The target is heat shock protein 15 from Pseudomonadota.

Target sequence: MSEPVRIDKWLWAARFYKTRSIAAHAVSGGKVQLNGDRVKPSRTVRVGDSLEINRNGLSWQIEVLILSARRGPASVAQALYQESEESVRKREAVTEQFRLASASTPRPQGKPDKKSRRQLRSLKW

Starting minibinder sequence: PPRNIYDLIDVADEAGPEYEELTDRMLDALAEEDGRSPRARRRLFREFSREFRELRRELRRRQ

Predicted starting complex, target first:
């Protein structure tokens, strides 16, 4: 019978985050949901739990297959979970949309985003 | 040597299973109450640094 593993440690073991500190911060910040809920970093995970992980504008939908408190190489880490086919398709579609957008030079629509507004303000001053 | 609470957590996590409870406590403290302010994070760093050194000393005595 496997030992309980905190979600922050499991996410680090599965290589979604480089350190436990980063994993715990992401969980606290709502970037990770367990079975549809926000949780504390101390929440333990179980085999069969569903996780939604939001990083860098991309989303992973995964099922926990193996509990681990140790971080191994990438091949071992990938064996700890199964990503849904829909999740893979969505991430690949977003990547393709960026590739197609960079092959053209359309004008941006609407107002600049938050970062663009700050850059424009810096140039005026 | 660790320079802040985040470094200390990583050091404790790498130090071995005897430090696991301390590491978990540090992460919980950072997540629950004190991650909001630099002053609170410095206080946590000082307090947990003391606990880390005391645990290390205790473990070395048992060798």
């Amino acid at each position: 019978m496997s030992e309980p593993v905190r979600i922050d440690k499991w996410l680090w073991a599965a290589r979604f985050y480089k350190t436990r500190s980063i994993a715990a911060h992401a969980v606290s910040g709502g970037k990770v949901q367990l079975n549809g809920d926000r949780v504390k970093p101390s929440r333990t995970v179980r085999v069969g739990d569903s996780l939604e992980i939001n990083r860098n504008g991309l989303s992973w939908q995964i099922e926990v297959l193996i509990l681990s408190a140790r971080r191994g190489p990438a091949s071992v880490a990938q064996a700890l979970y199964q990503e849904s086919e829909e999740s893979v398709r969505k991430r690949e579609a977003v990547t393709e949309q960026f590739r197609l957008a960079s092959a053209s030079t359309p004008r941006p629509q609407g107002k600049p985003d938050k970062k663009s507004r700050r850059q424009l303000r810096s140039l005026k001053w | 040597p660790p320079r802040n609470i985040y470094d200390l957590i990583d050091v404790a996590d790498e130090a071995g299973p005897e430090y696991e409870e301390l590491t978990d406590r540090m992460l919980d403290a950072l997540a629950e109450e004190d991650g909001r302010s630099p002053r609170a994070r410095r206080r946590l760093f000082r307090e947990f640094s003391r606990e880390f050194r005391e645990l290390r000393r205790e473990l070395r005595r048992r060798q």

All structures and binding effects described here are computed, and none has been measured.

The first mutant changes the binder from A to E at position 15, E to D at position 20, S to A at position 49 and L to R at position 59. Scoring suggests poorer binding than for the parent, meaning the best design so far, here the starting one. Of the replaced residues, only E20 in helix 2 has a steady contact, a salt bridge to target K9. The mutant has no reliable pose, so the loss cannot be traced to one substitution.

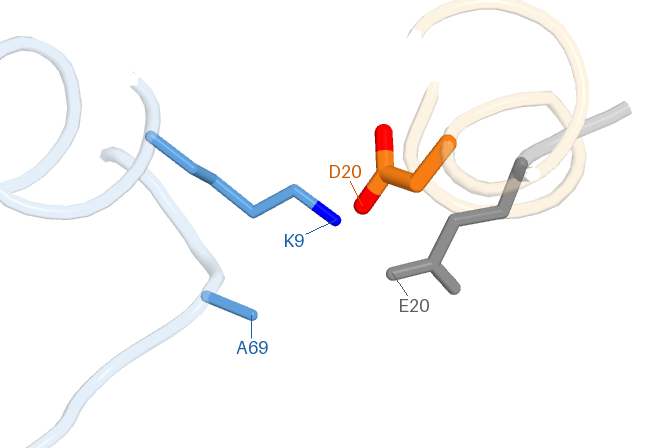
E to D at position 20, with the old side chain in gray, the new one in orange and target K9 and A69 in blue. These views use one predicted model apiece and draw its polar contacts as dashes; only those that persist from model to model count as bonds in the text.

E to D at position 20 on its own is predicted to impair binding. Aspartate keeps the charge but is one methylene shorter, so it may reach target K9 less easily in this parent. That remains an inference, since the mutant's placement is uncertain.

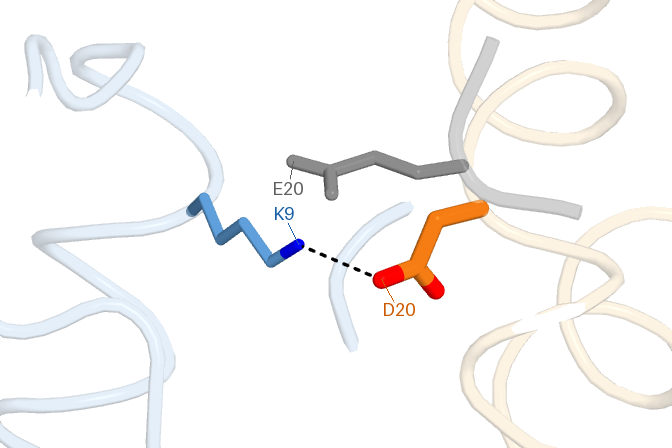
E to D at position 20, beside target K9.

Together, D to W at position 24 and D to Y at position 28 reduce predicted affinity. In the parent, both of these helix 2 aspartates pair with target R6, and D24 also pairs with target R20. Bulky, uncharged rings cannot form those salt bridges, which may be why no clear binding mode emerges.

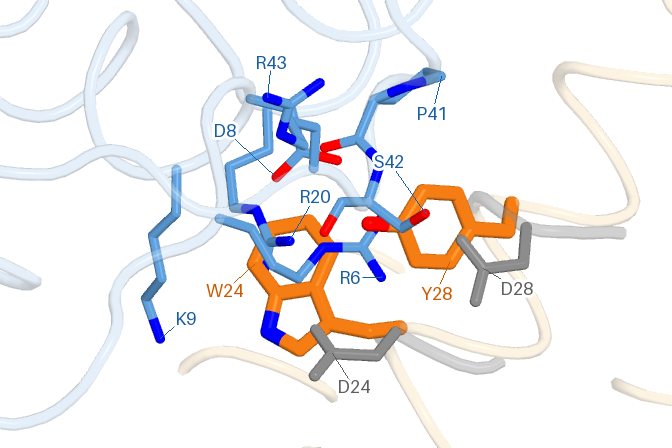
D to W at position 24 and D to Y at position 28, laid onto the parent's pose near target R6, K9 and R20.

Scoring A to M at position 31 suggests essentially unchanged binding. The alanine, in helix 2, rests against target P41, whereas the longer methionine lies against target A24 and H25. Elsewhere, binder D10 loses its hydrogen bond to target S21, so gains and losses may cancel. The starting design remains the parent.

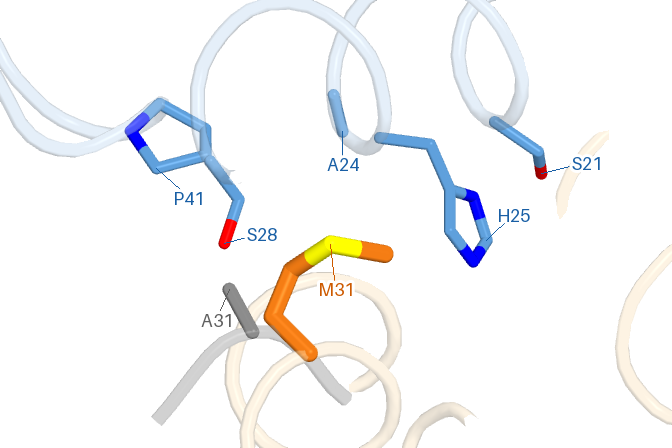
A to M at position 31, with target A24, H25 and P41.

A helix 1 mutant combines Y to I at position 6, I to R at position 9, D to Y at position 10 and D to E at position 13. The computed verdict is an impaired binder. The parent's Y6 and I9 only graze target S21, but its D10 sits against target T19 and hydrogen-bonds to S21, and its D13 pairs with target R20. Disturbing this polar patch is a plausible cost, though the new contacts are unresolved.

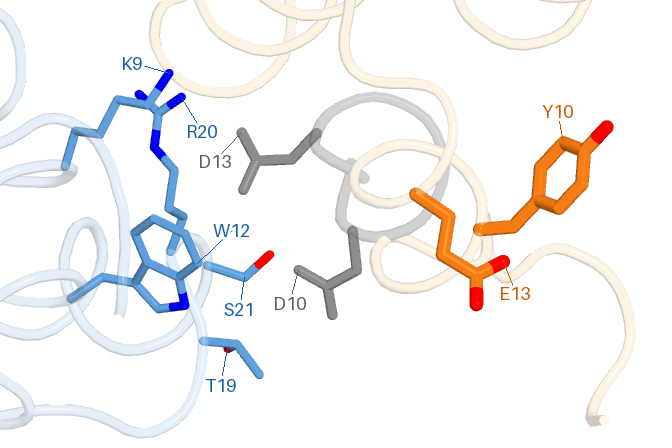
D to Y at position 10 and D to E at position 13, overlaid on the parent's pose with target T19, R20 and S21.

The substitutions D to L at position 13, D to P at position 24, L to S at position 27 and D to E at position 28 jointly lower expected affinity. Binder D13, D24 and L27 all engage target R20, through charge or packing, and the mutant removes that chemistry. Proline may also distort helix 2. Without a dependable pose, these effects cannot be separated.

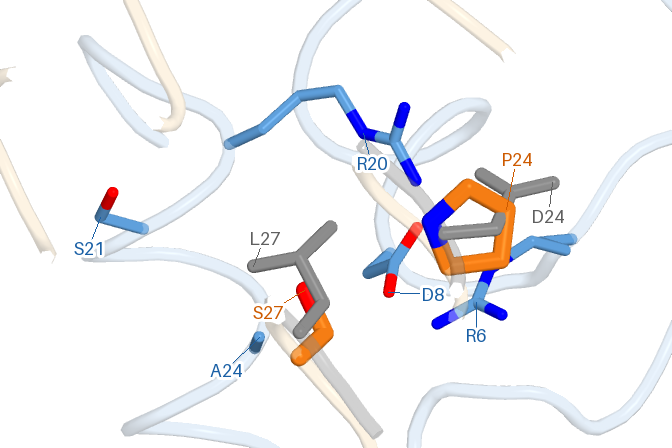
D to P at position 24 and L to S at position 27, on the parent's pose beside target R6, R20 and A24.

The next mutant carries D to N at position 13, A to L at position 15, E to D at position 20 and T to A at position 23. Scoring suggests far better binding. The binder shifts on the target: N13 packs against target W12 and R20, with a hydrogen bond to R20 replacing the salt bridge, and D20 pairs with target R70 as well as K9. Binder L15 makes no lasting contact, and A23, like the threonine, only brushes target R20.

Elsewhere, binder Y6 gains packing against target S21, and binder D10 a hydrogen bond to that serine's backbone. Binder D24 loses its salt bridge to target R6, and A31 leaves target P41. Because D20 alone is unfavorable in the starting design, the gain probably depends on the accompanying substitutions and the new pose. This mutant becomes the parent.

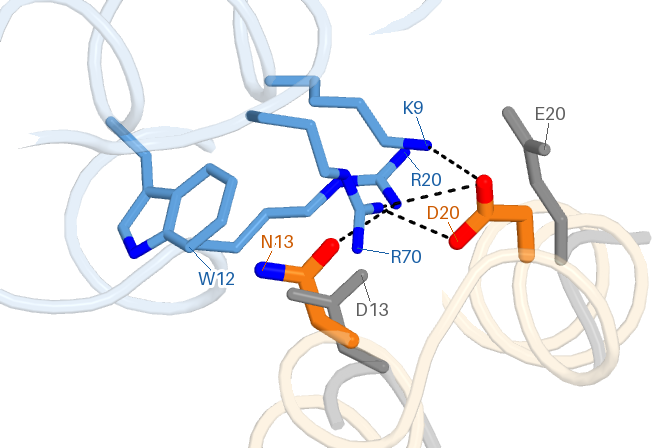
D to N at position 13 and E to D at position 20, with target K9, W12, R20 and R70.

With N to D at position 13, A to D at position 31, R to E at position 42 and E to R at position 47, the prediction is a severely impaired binder. Only N13 among these has steady contacts in the parent, with target W12 and R20. The mutant cannot be placed reliably, so it is unclear whether the fault lies there or with the other charge changes.

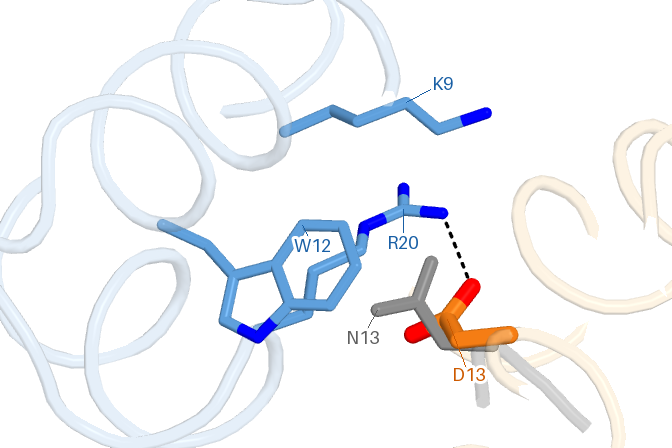
N to D at position 13, near target K9, W12 and R20.

The A to M substitution at position 31, made in the current parent, enhances predicted affinity. The alanine has no steady partner here, and methionine's flexible, nonpolar chain reaches target A24 and H25. The pose moves again: binder D24 gains a salt bridge to target K9 and L27 meets target D8, while binder D10 gives up its hydrogen bonding to target S21. The same substitution is neutral in the starting design, perhaps because there it trades away an existing contact with target P41. M31 is carried forward.

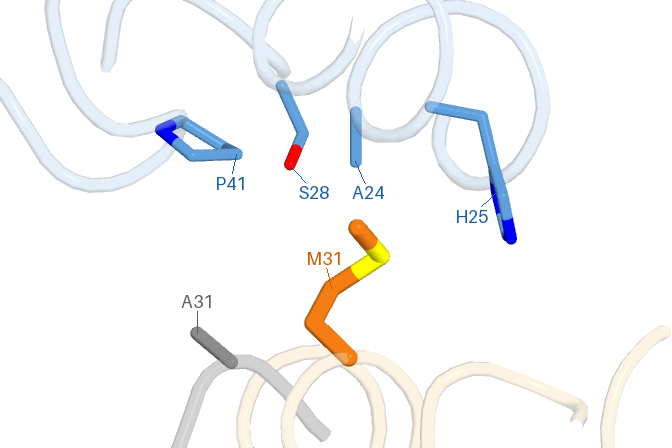
A to M at position 31, with target A24, H25, S28 and P41.

Scoring D to Q at position 24 suggests much poorer binding. The aspartate lies against target R6 and forms salt bridges with target K9 and R20. Glutamine is polar but longer and neutral, and the mutant finds no well-defined pose. This basic cluster appears to need a compact negative charge.

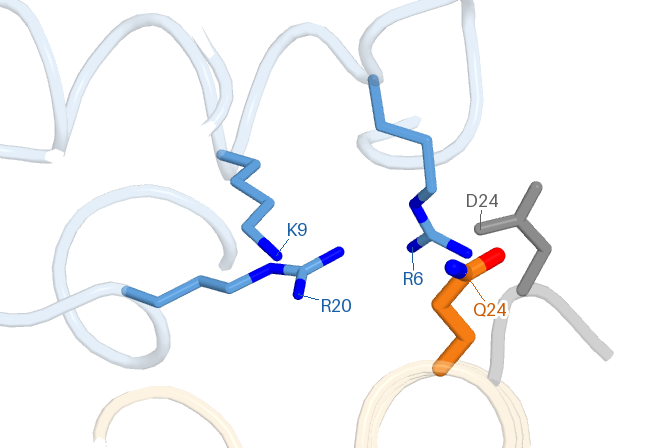
D to Q at position 24, among target R6, K9 and R20.

For N to E at position 13, the modelled result is a weaker binder. Glutamate still packs against target W12 and R20 and makes a salt bridge to R20, but the asparagine's hydrogen bond to R20 and a backbone hydrogen bond with target R70 are gone. An added salt bridge is evidently no guarantee of improvement, even on a basic surface.

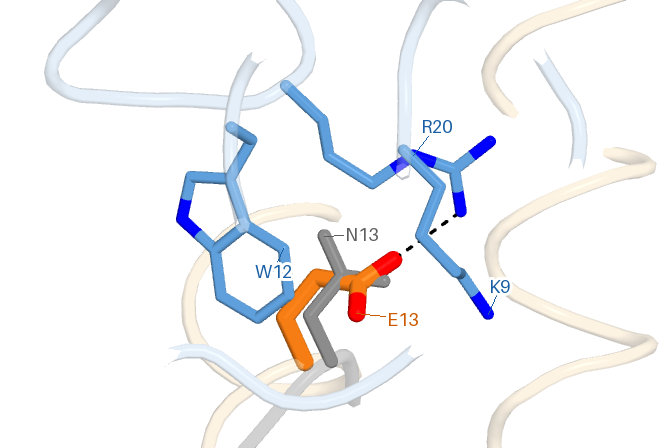
N to E at position 13, beside target K9, W12 and R20.

The D to R substitution at position 28 sharply reduces computed affinity. The parent's aspartate forms a salt bridge with target R6. Reversing the charge would bring like charges together, a likely source of repulsion, although the mutant's actual arrangement is uncertain.

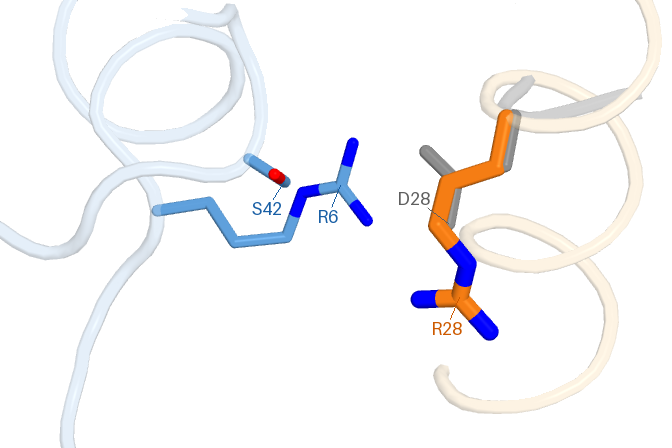
D to R at position 28, laid onto the parent's pose with target R6 and S42.

Scoring N to M at position 13 together with L to R at position 59 suggests better binding. Methionine gives up the asparagine's hydrogen bonds but packs against target K9 as well as W12 and R20. An indole ring and the aliphatic stems of lysine and arginine offer a suitable surface for a nonpolar chain. Binder L27 meanwhile loses touch with target D8 and A24. Position 59, in helix 3, has no steady contact before or after, so M13 is the likelier contributor, though it is not tested alone. Both substitutions pass into the parent.

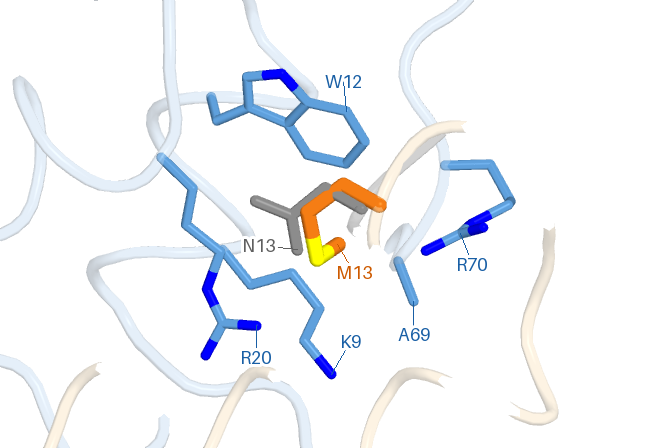
N to M at position 13, with target K9, W12, R20 and R70.

Another mutant has Y to R at position 6, D to Q at position 7, E to K at position 14 and D to Q at position 28. The predicted verdict is a greatly impaired binder. It loses the tyrosine that lies against target S21 and H25 and the aspartate that pairs with target R6. Each substitution also makes the binder more positive, which probably suits this basic site poorly. No trustworthy pose is available to confirm either explanation.

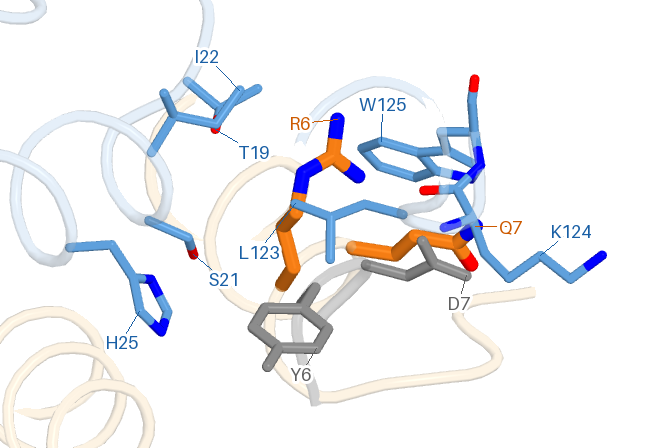
Y to R at position 6 and D to Q at position 7, on the parent's pose near target S21, H25, K124 and W125.

Combining Y to K at position 6 with D to Q at position 24 greatly reduces expected affinity and leaves the binding mode undefined. Glutamine again removes the charge facing target K9 and R20. That substitution is very costly by itself in an earlier parent, so this mutant says little about losing the ring at position 6.

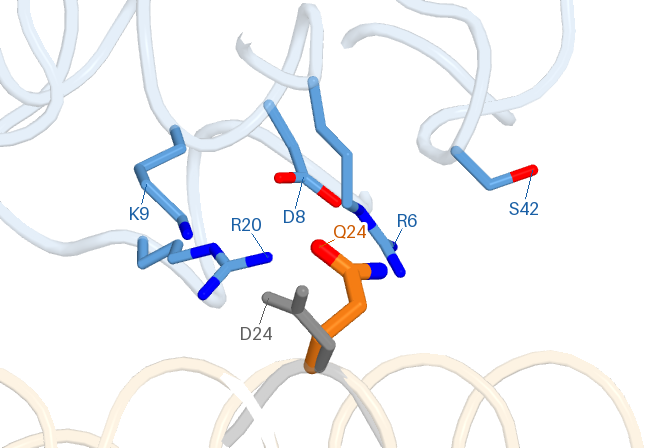
D to Q at position 24, overlaid on the parent's pose with target R6, K9 and R20.

For Y to W at position 6, D to P at position 20, A to L at position 23 and L to R at position 27, scoring suggests far poorer binding. Proline removes the carboxylate that bridges target K9 and R70, and arginine puts a positive charge where leucine packs against target R20 and S21. Either could be damaging, but with no settled pose, the larger side chains at positions 6 and 23 cannot be ruled out.

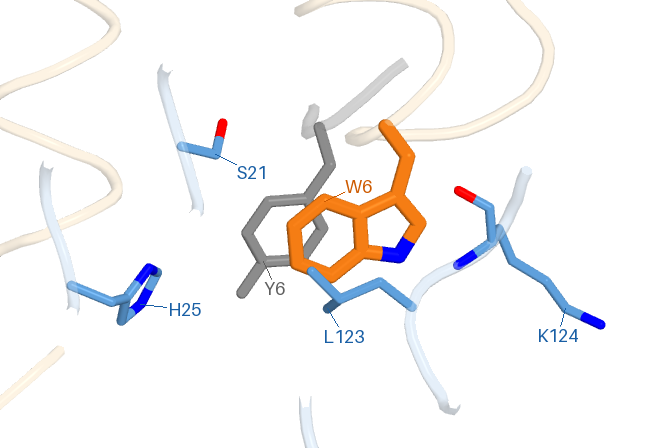
Y to W at position 6, on the parent's pose beside target S21, H25, L123 and K124.

D to Q at position 7 alone is predicted to give a much weaker binder. Neither side chain at this helix 1 position touches the target consistently, so the contacts do not explain the result. A loss of longer-range electrostatic attraction is one possibility.

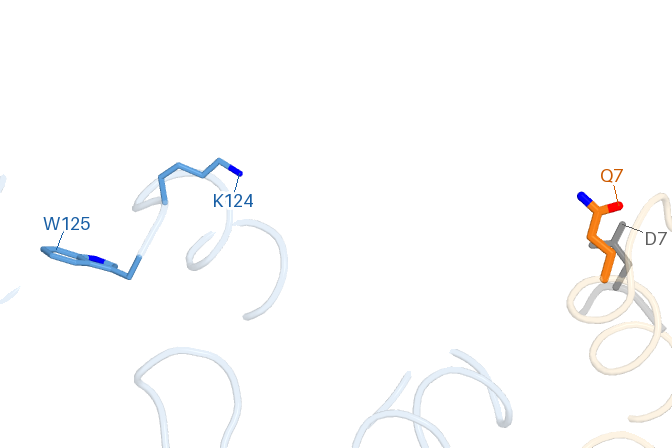
D to Q at position 7, with target K124 and W125.

The N to D substitution at position 4 is about neutral for modelled affinity. This loop residue has no steady target contact in either form, and extra negative charge here brings no apparent benefit. The parent is kept.

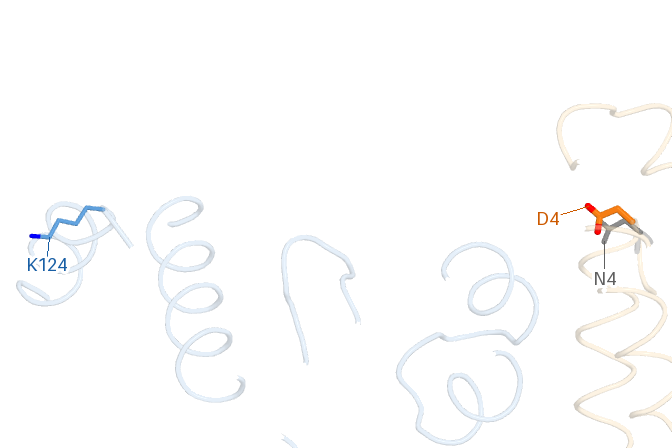
N to D at position 4, with target K124.

Scoring D to A at position 24 suggests much poorer binding. Alanine suits a helix, but it cannot pair with target K9 and R20 and offers less surface to target R6. As with glutamine, no convincing pose results. The failure of both a smaller and a larger neutral residue points to the carboxylate as the important feature.

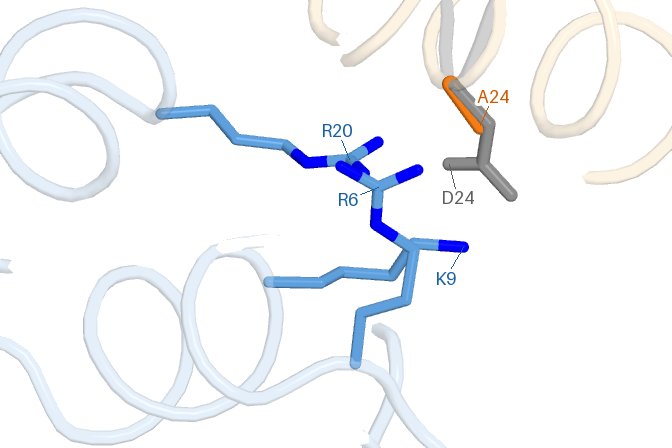
D to A at position 24, laid onto the parent's pose among target R6, K9 and R20.

The best design overall is the last parent, which differs from the start by M13, L15, D20, A23, M31 and R59. It is predicted to bind far better than the starting design, and its interface is modelled with confidence.

Final sequence: PPRNIYDLIDVAMELGPEYDELADRMLDALMEEDGRSPRARRRLFREFSREFRELRRERRRRQ

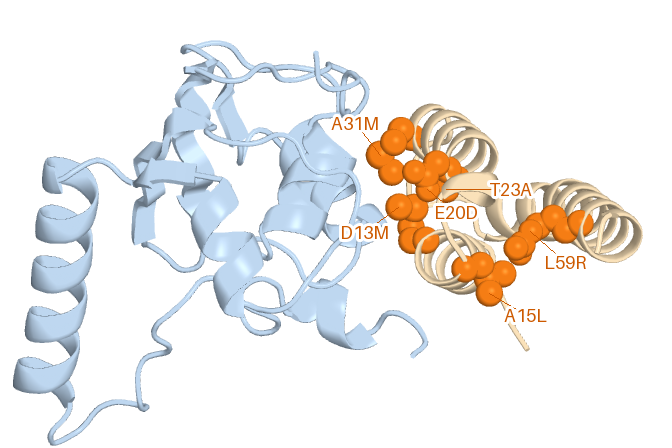
The final complex, with the target in pale blue, the binder in pale orange and the side chains that differ from the start as orange spheres.

The predictions favor a binder that meets this target's basic residues with a row of acids on helix 2: D20 facing target K9 and R70, D24 facing target K9 and R20, and D28 facing target R6. The evidence is strongest for D24, while the suitability of D20 depends on the surrounding sequence. Binder D7 is also worth keeping, despite its lack of a steady contact.

Around these charges, the favored design relies on packing. A flexible, nonpolar methionine at position 13 covers target K9, W12 and R20, and another at position 31 reaches target A24 and H25. The binder's aromatic Y6 lies against target S21 and H25, its aliphatic L27 against target R20 and S21, and its D10 against target T19, though none of these three is varied alone. The predictions argue against neutralizing positions 7 or 24, reversing the charge at 28 or placing glutamate at 13. Prolines in helix 2 and basic residues at 6 or 27 also look unfavorable, but that evidence comes only from combined substitutions.